# Side-chain changes in a nanobody designed against an ADP-ribosyl-(dinitrogen reductase) hydrolase

The target was an ADP-ribosyl-(dinitrogen reductase) hydrolase from Pseudomonadota.

Target sequence: MSGENDDPFLISARVRQKLADKHNVVPAEVEQCFLNFNGSQFLEDEREEHRTDPSTKWFISETDSGRLLKICFMFYEDRQKFAIKSAFEPNKAEIEMFFKAK

Starting nanobody, numbered sequentially along the chain: EVQLVESGGGLVQAGGSLRLSCAASGFTSNILFMYWYRQAPGKEREWVAAISISGRTKYADSVKGRFTISRDNSKNTVYLQMNSLKPEDTAVYYCNVIAFRGPTDVSSYWGQGTQVTVSS

Predicted complex (target, then binder):
């Protein structure tokens, strides 16, 4: 496997713990969702309590096992990587919002 | 300026091979994920293969075992080696990347496509 410079993601220790403990999501599932992503658009999280710089983007995709995940991320231009903020199984409203916006 | 330029398409007999290339230039970000799609006449565009910057790959079932996606990160180029070609592989093949072009601009960028025609 490639070294850290070839890793597409930044996932902090706190986020790794949250993904594991709260959502039962491992980093490999996040990469699967990007690989399985069908090239549509990313949506922005525009809620004021979640505003970030750079802005937070999200999409819904499947893991290789068919598990549906909402992936929330930022792009850090200085690090040239996707910083993963969250990943979890979306609710029905989020699914409808994503696929309707397509 | 941002460009994706596909090459390597052409006419080939069934059972033959082709290697497609897509050179990406003008991007200011790493290209973390690269994809190949295809569109046959009268059909919807179909995902074919994906590769991450770490080298992890995924294939559509219809091409597994026959097609291989690879990339050369020093050249910002993605390849599709297509073996055991069948007439149903006939399509325009498109390169696609997801990249940032500024702090808020995440976009899918598409090449112009290259025609692959497989005769029986």
């Amino acid at each position: 496997m490639s070294g850290e410079n070839d890793d597409p993601f930044l996932i902090s220790a706190r986020v790794r713990q949250k993904l594991a403990d709260k959502h039962n999501v491992v980093p490999a599932e996040v990469e699967q969702c990007f690989l399985n992503f069908n090239g549509s658009q990313f949506l922005e999280d525009e809620r004021e309590e979640h505003r970030t710089d750079p802005s937070t983007k999200w999409f819904i995709s499947e893991t290789d096992s068919g598990r549906l995940l909402k992936i929330c991320f930022m792009f850090y231009e200085d690090r040239q990587k996707f910083a993963i903020k969250s990943a979890f199984e979306p609710n029905k409203a989020e699914i409808e919002m994503f696929f309707k916006a397509k | 300026e941002v460009q994706l330029v596909e090459s390597g398409g052409g006419l080939v007999q069934a059972g033959g091979s082709l290697r497609l290339s897509c050179a990406a230039s003008g991007f200011t970000s790493n290209i973390l994920f690269m994809y190949w799609y295809r569109q046959a006449p009268g059909k919807e565009r179909e995902w074919v293969a994906a590769i991450s910057i770490s080298g992890r790959t995924k294939y559509a079932d219809s091409v597994k075992g026959r097609f291989t996606i690879s990339r050369d990160n020093s050249k910002n180029t993605v390849y599709l080696q297509m073996n055991s070609l069948k007439p149903e592989d006939t399509a325009v093949y498109y390169c696609n990347v997801i990249a940032f072009r500024g702090p808020t601009d995440v976009s899918s960028y598409w090449g112009q496509g290259t025609q692959v025609t497989v005769s029986s």

All structures and effects described here were predicted by computation at the binding interface, and none was measured.

1. F33V/Y35N/S54G/V106L was predicted to destabilize the complex greatly relative to the starting design. No reliable pose emerged, so only the original contacts could be examined. In CDR1, F33 had packed against target P8, F9, E31, F34, L35 and F82, while Y35 had hydrogen-bonded to the backbone of target F34. Valine and asparagine are much shorter and may have fallen short of these partners. The binder also gave up the S54 hydroxyl that bonded to target E31, so no single change could be blamed.

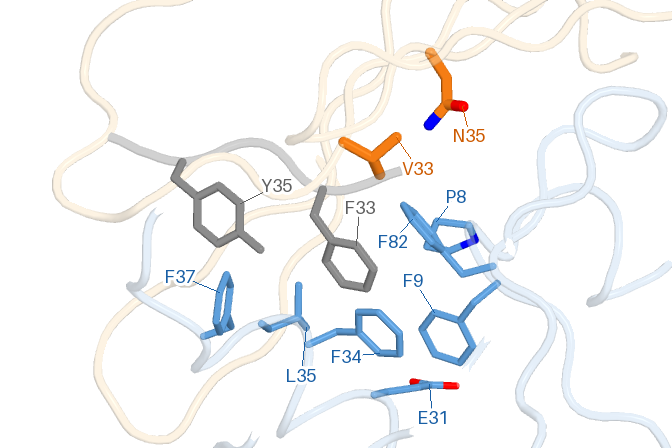
F33V and Y35N near target P8, F9, F34 and L35, with old side chains in gray, new ones in orange and target residues in blue. Here and below, any dashes link polar atoms that lie close in one sampled model; the text follows the consensus of the predictions, so the two can differ.

2. A large destabilization was predicted for F33H/N96F/F100I/T104E, which could not be placed on the target with confidence. Histidine kept a ring at binder position 33 but brought polar nitrogens to a mostly hydrophobic patch. In CDR3, F100I removed the ring that had rested on target F75 and F82. Either could have been costly, as could the added bulk at 96 or charge at 104, where the original residues had only grazed the target.

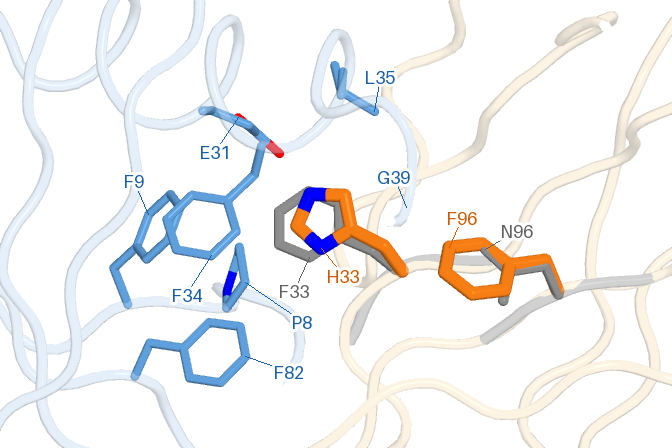
F33H and N96F laid onto the earlier design's pose, near target F9, F34, L35 and G39.

3. The mutant S29F/L32W/K58S/F100Y was predicted to destabilize the complex severely, and its pose was uncertain. Binder S29, L32 and F100 had all touched target F75, so enlarging them together may have crowded that surface. K58S also removed the CDR2 charge that had formed a salt bridge with target D64. The starting design remained the running best.

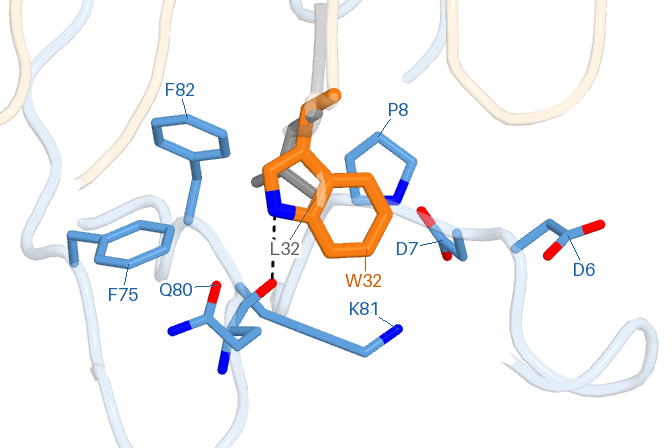
L32W beside target P8, F75, K81 and F82.

4. T104S/V106W was predicted to stabilize the complex. Binder T104 had only brushed target S55 and K57, whereas S104 hydrogen-bonded to S55. Tryptophan at 106 kept the valine's packing against target F42 and K57 and extended it to Q41. Nearby, binder F100 gained contact with target F42, and P103 packed against target P54 and bonded through its backbone to K57. Although framework Y37 lost its bond to the backbone of target N38, a closer fit of CDR3 plausibly outweighed this. Both changes were carried forward in the new running best.

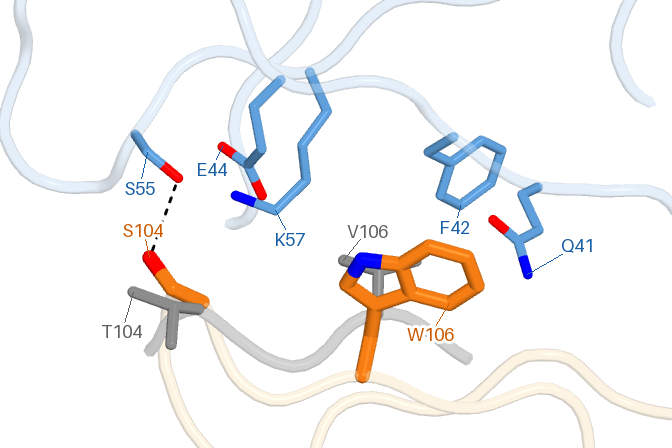
V106W and T104S with target Q41, F42, S55 and K57.

5. Against this running best, S29L/N30H/L32D/S52K was predicted to be strongly destabilizing. No dependable pose was obtained. Binder L32 had lain against target P8, K81 and F82, where an aspartate would probably pay heavily for shedding water. In CDR2, S52 had hydrogen-bonded to target E31. Lysine complements that residue's charge but may have been too long for the space.

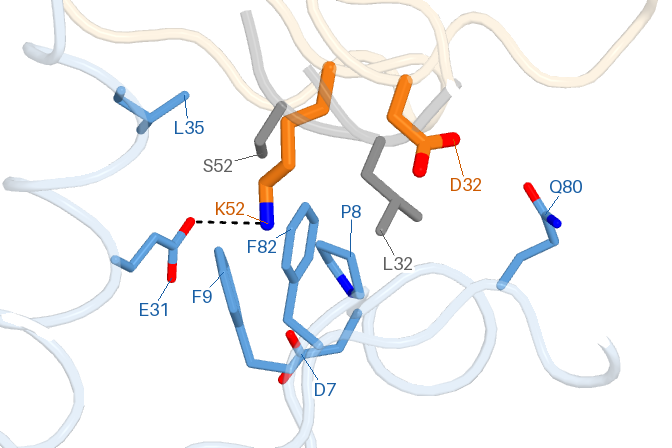
L32D and S52K near target P8, E31, L35 and F82.

6. For N30H/I53R/F100L/P103Y, the prediction was a much less stable complex with no well-defined pose. Binder F100 had contacted target F42, K57, F73, F75 and F82, a largely aromatic surface that leucine would cover less fully. P103Y replaced the rigid residue lying on target P54, and I53R put a long, charged chain where isoleucine had packed against target D6 and P8. Their separate costs were unresolved.

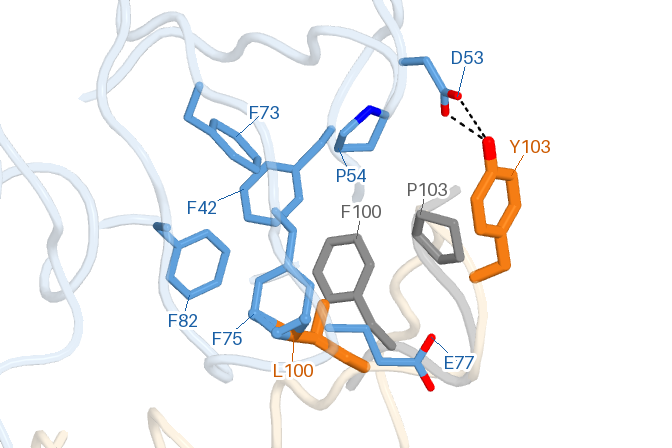
F100L and P103Y near target F42, P54, F73, F75 and F82.

7. L32F/P103S/W106V/S107G was predicted to stabilize the complex further. The binder shifted on the target, and F32 packed against target F75, Q80 and F82, where leucine had touched P8, K81 and F82. The restored V106 lay against target K57, F75 and F82, instead of the tryptophan's Q41, F42 and K57. Binder S103 made no lasting contact, and G107 only skimmed target F42. Binder Y35, Y37 and I98 gained packing on target F37, N38 and F82, respectively, while binder N30 and F33 lost some of theirs. The benefit may have come from this reseating on the target's phenylalanines, although no change was tested alone. The mutant became the running best, retaining S104.

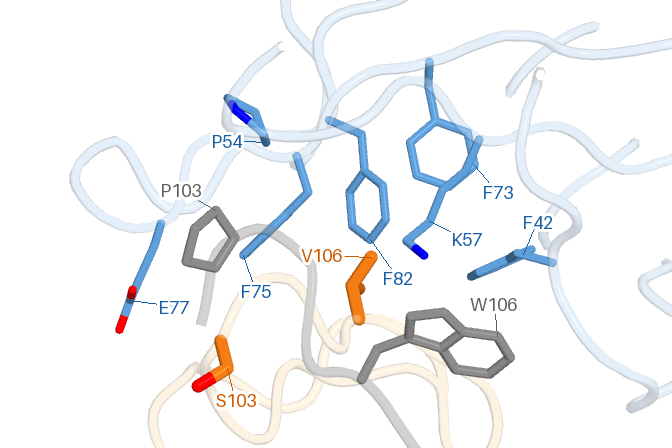
W106V and P103S near target F42, P54, K57, F75 and F82.

8. S52N/G107S was predicted to destabilize the complex sharply, and no convincing pose was found. The old contacts explained little: binder S52 had only lightly touched target E31 and L35, and G107 had been just as marginal at target F42. Serine at 107 had been compatible with the earlier pose, so either the shifted pose needed glycine or asparagine fitted poorly at 52.

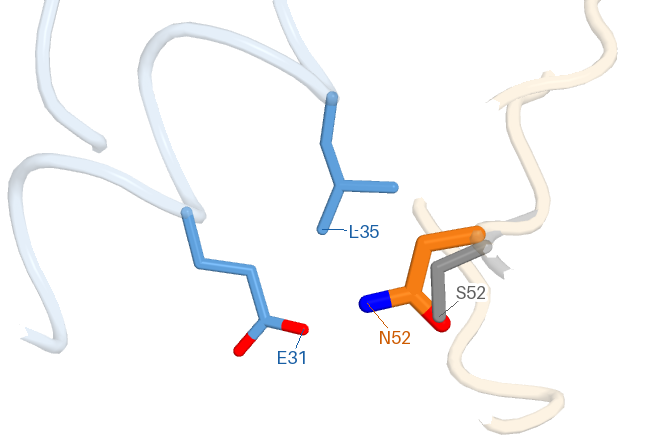
S52N laid onto the earlier design's pose, beside target E31 and L35.

9. N30S/N96R was predicted to cause a large destabilization of the complex. Binder S30 preserved the backbone hydrogen bond to target Q80. Where N96 had scarcely reached target G39, arginine packed against N38 and bonded to the backbone of F37 and G39 in the same target loop. However, framework Y37 lost its own bonds to those same residues, and binder Y35 lost its packing on target F37. The arginine seemed to compete with the tyrosine, so its new hydrogen bonds came at the expense of existing ones.

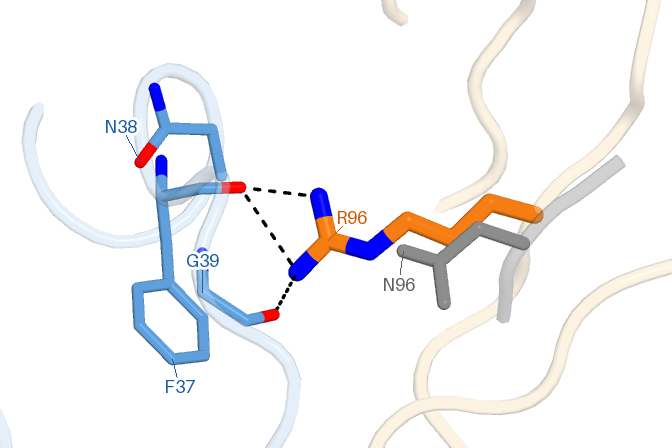
N96R beside target F37, N38 and G39.

10. With F32L/G107Y, the complex was predicted to be destabilized. Leucine at 32 packed against target P8, F75, K81 and F82, and binder S29, N30 and F33 regained contacts seen in the starting design. Y107 found no stable partner, however, and neighbouring S108 lost its packing on target F37 and its bonds to the backbone of target G39 and S40. Since CDR1 stayed well engaged, a disturbance of CDR3 by the bulky replacement for glycine was a plausible cause, though the loss of the F32 ring may have contributed.

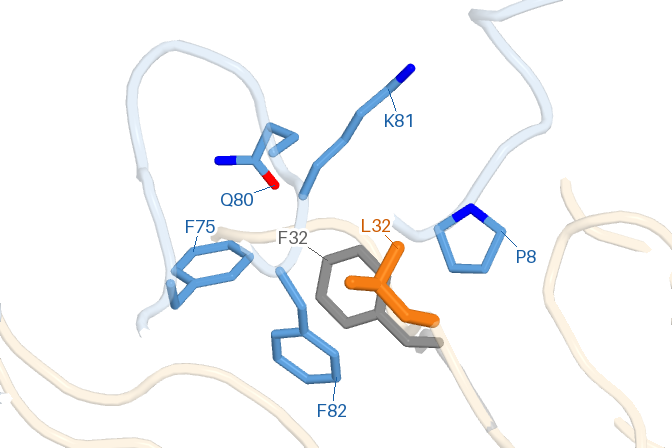
F32L among target P8, F75, Q80, K81 and F82.

11. F32Y/S104E was predicted to destabilize the complex substantially. Tyrosine at 32 added a hydrogen bond to the backbone of target Q80 and packed against P8, Q80 and F82, but lacked the phenylalanine's contact with target F75. Binder S104 had been at the fringe of target P54 and K57, and glutamate held no contact despite the nearby lysine. Binder I53 also lost target P8, K58 lost target N36, and S108 lost its bond to target S40. The hydroxyl may have pulled the ring off its seat, but an effect of the glutamate could not be excluded.

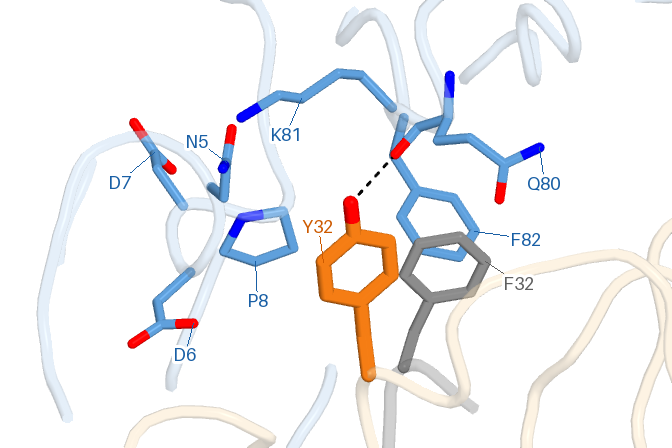
F32Y near target P8, Q80, K81 and F82.

12. N30S/R56K was predicted to leave the stability of the complex essentially unchanged. In CDR2, lysine reproduced the arginine's salt bridge with target E31 and its packing on E31 and L35, suggesting that either long, positive side chain suited this helix. Binder S30 retained only a faint contact with target Q80, and K58 lost its packing on target L35, at little apparent cost. The tolerance of N30S here pointed to N96R as the likelier problem in mutant 9. The running best was kept.

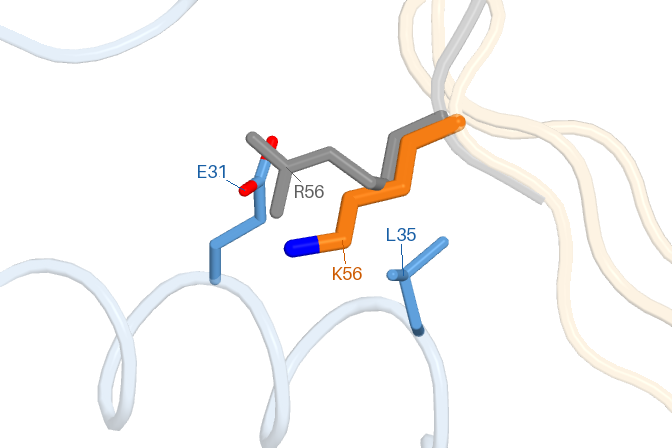
R56K beside target E31 and L35.

13. A much destabilized complex was predicted for N30P/I53Q/S54A/V106L, whose pose remained undetermined. Proline lacks an amide hydrogen and restricts the backbone, which could have disrupted the bond from binder position 30 to target Q80. I53Q made the binder's contact with target P8 polar, and leucine may have fitted less well than V106 against target K57, F75 and F82. Binder S54 had contributed little contact in this pose.

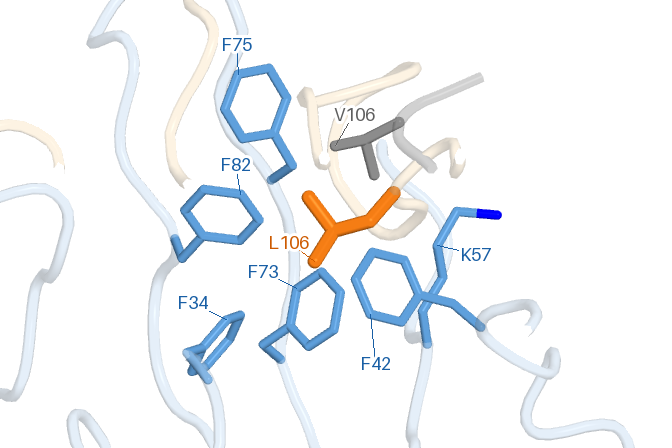
V106L laid onto the earlier design's pose, near target K57, F75 and F82.

14. F33P/A50Q/I53N/S104K was predicted to destabilize the complex heavily and gave no trustworthy pose. Binder F33, A50 and I53 had together covered target P8, F9, F34 and L35. Proline removed the central aromatic ring, and the two amides placed polar groups against nonpolar surface. Lysine at binder position 104 may also have been repelled by target K57.

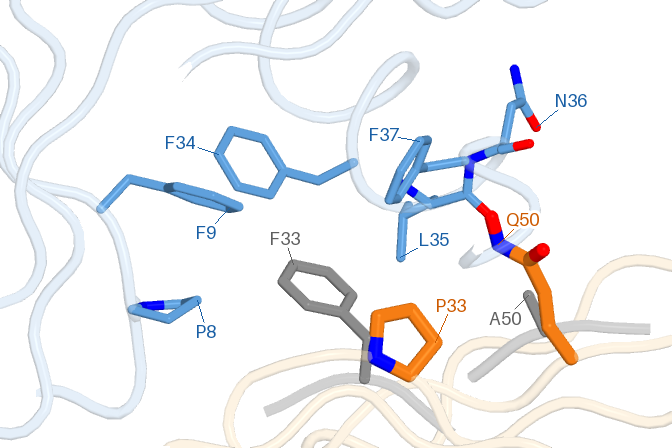
F33P and A50Q near target P8, F9, F34 and L35.

15. The changes N30Q/F33L/A50V/N96P were together predicted to be highly destabilizing, leaving the pose unresolved. Leucine and valine kept binder positions 33 and 50 hydrophobic, but leucine lacks the flat face that had met target F9 and F34, and valine may have crowded target L35. Shape may therefore have mattered here, although proline at 96 could equally have distorted the base of CDR3.

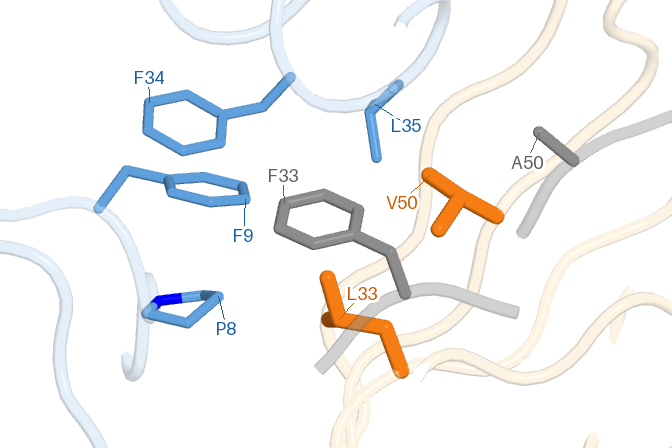
F33L and A50V near target P8, F9, F34 and L35.

16. N30P/F32L/I53Q/S54A was predicted to destabilize the complex to a large degree, without a credible pose. Binder position 32 lost the ring that had packed on target F75, Q80 and F82, but leucine there had allowed a defined pose in mutant 10. The other changes were shared with mutant 13, which suggested that disturbing the binder's backbone near target Q80, or its CDR2 surface near target P8, was damaging even with V106 intact.

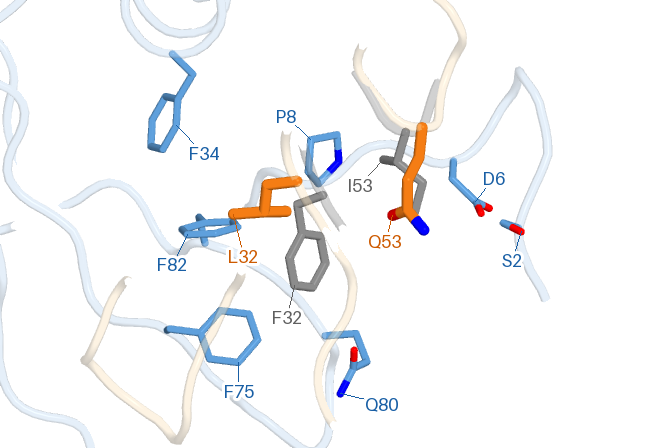
F32L and I53Q laid onto the earlier design's pose, near target P8, F75, Q80 and F82.

The best design overall was mutant 7, which differed from the start by L32F/P103S/T104S/S107G. It had a confidently modelled interface and was predicted to form a far more stable complex than the starting nanobody.

Final sequence: EVQLVESGGGLVQAGGSLRLSCAASGFTSNIFFMYWYRQAPGKEREWVAAISISGRTKYADSVKGRFTISRDNSKNTVYLQMNSLKPEDTAVYYCNVIAFRGSSDVGSYWGQGTQVTVSS

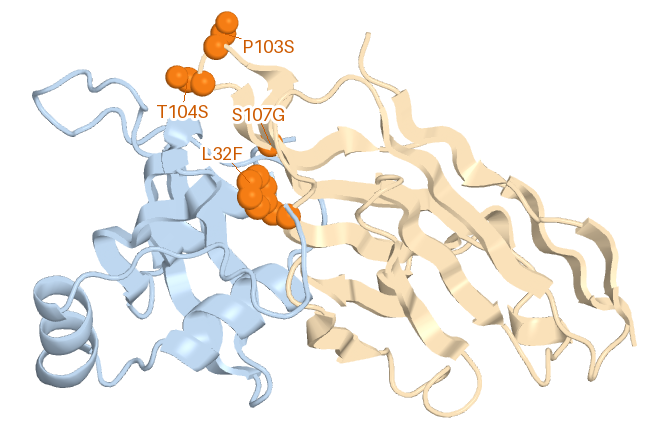
The whole final complex, with the target in pale blue, the binder in pale orange and the side chains that differ from the start as orange spheres.

The predictions favored a binder that covered the target's hydrophobic surface with closely fitting nonpolar side chains. Phenylalanine at binder positions 32 and 100, with I98 and V106, served the region around target F42, F75 and F82. Binder F33, a small A50 and a hydrophobic I53 served target P8, F9, F34 and L35. Around this core, binder Y35, Y37, W47, S108 and W110 hydrogen-bonded to the target backbone between F34 and S40, apparently helped by a compact N96 and a glycine at 107. Positive side chains at binder positions 56 (arginine or lysine) and 58 (lysine) paired with target E31 and D64.

The predictions disfavored mutants that replaced binder F33 or F100, put polar or charged groups at 32, 50 or 53, enlarged 52, 96 or 107, charged 104, or introduced proline at 30. Because changes always came in combination, these preferences remain inferences. New hydrogen bonds did not make a design better when established contacts were lost alongside them.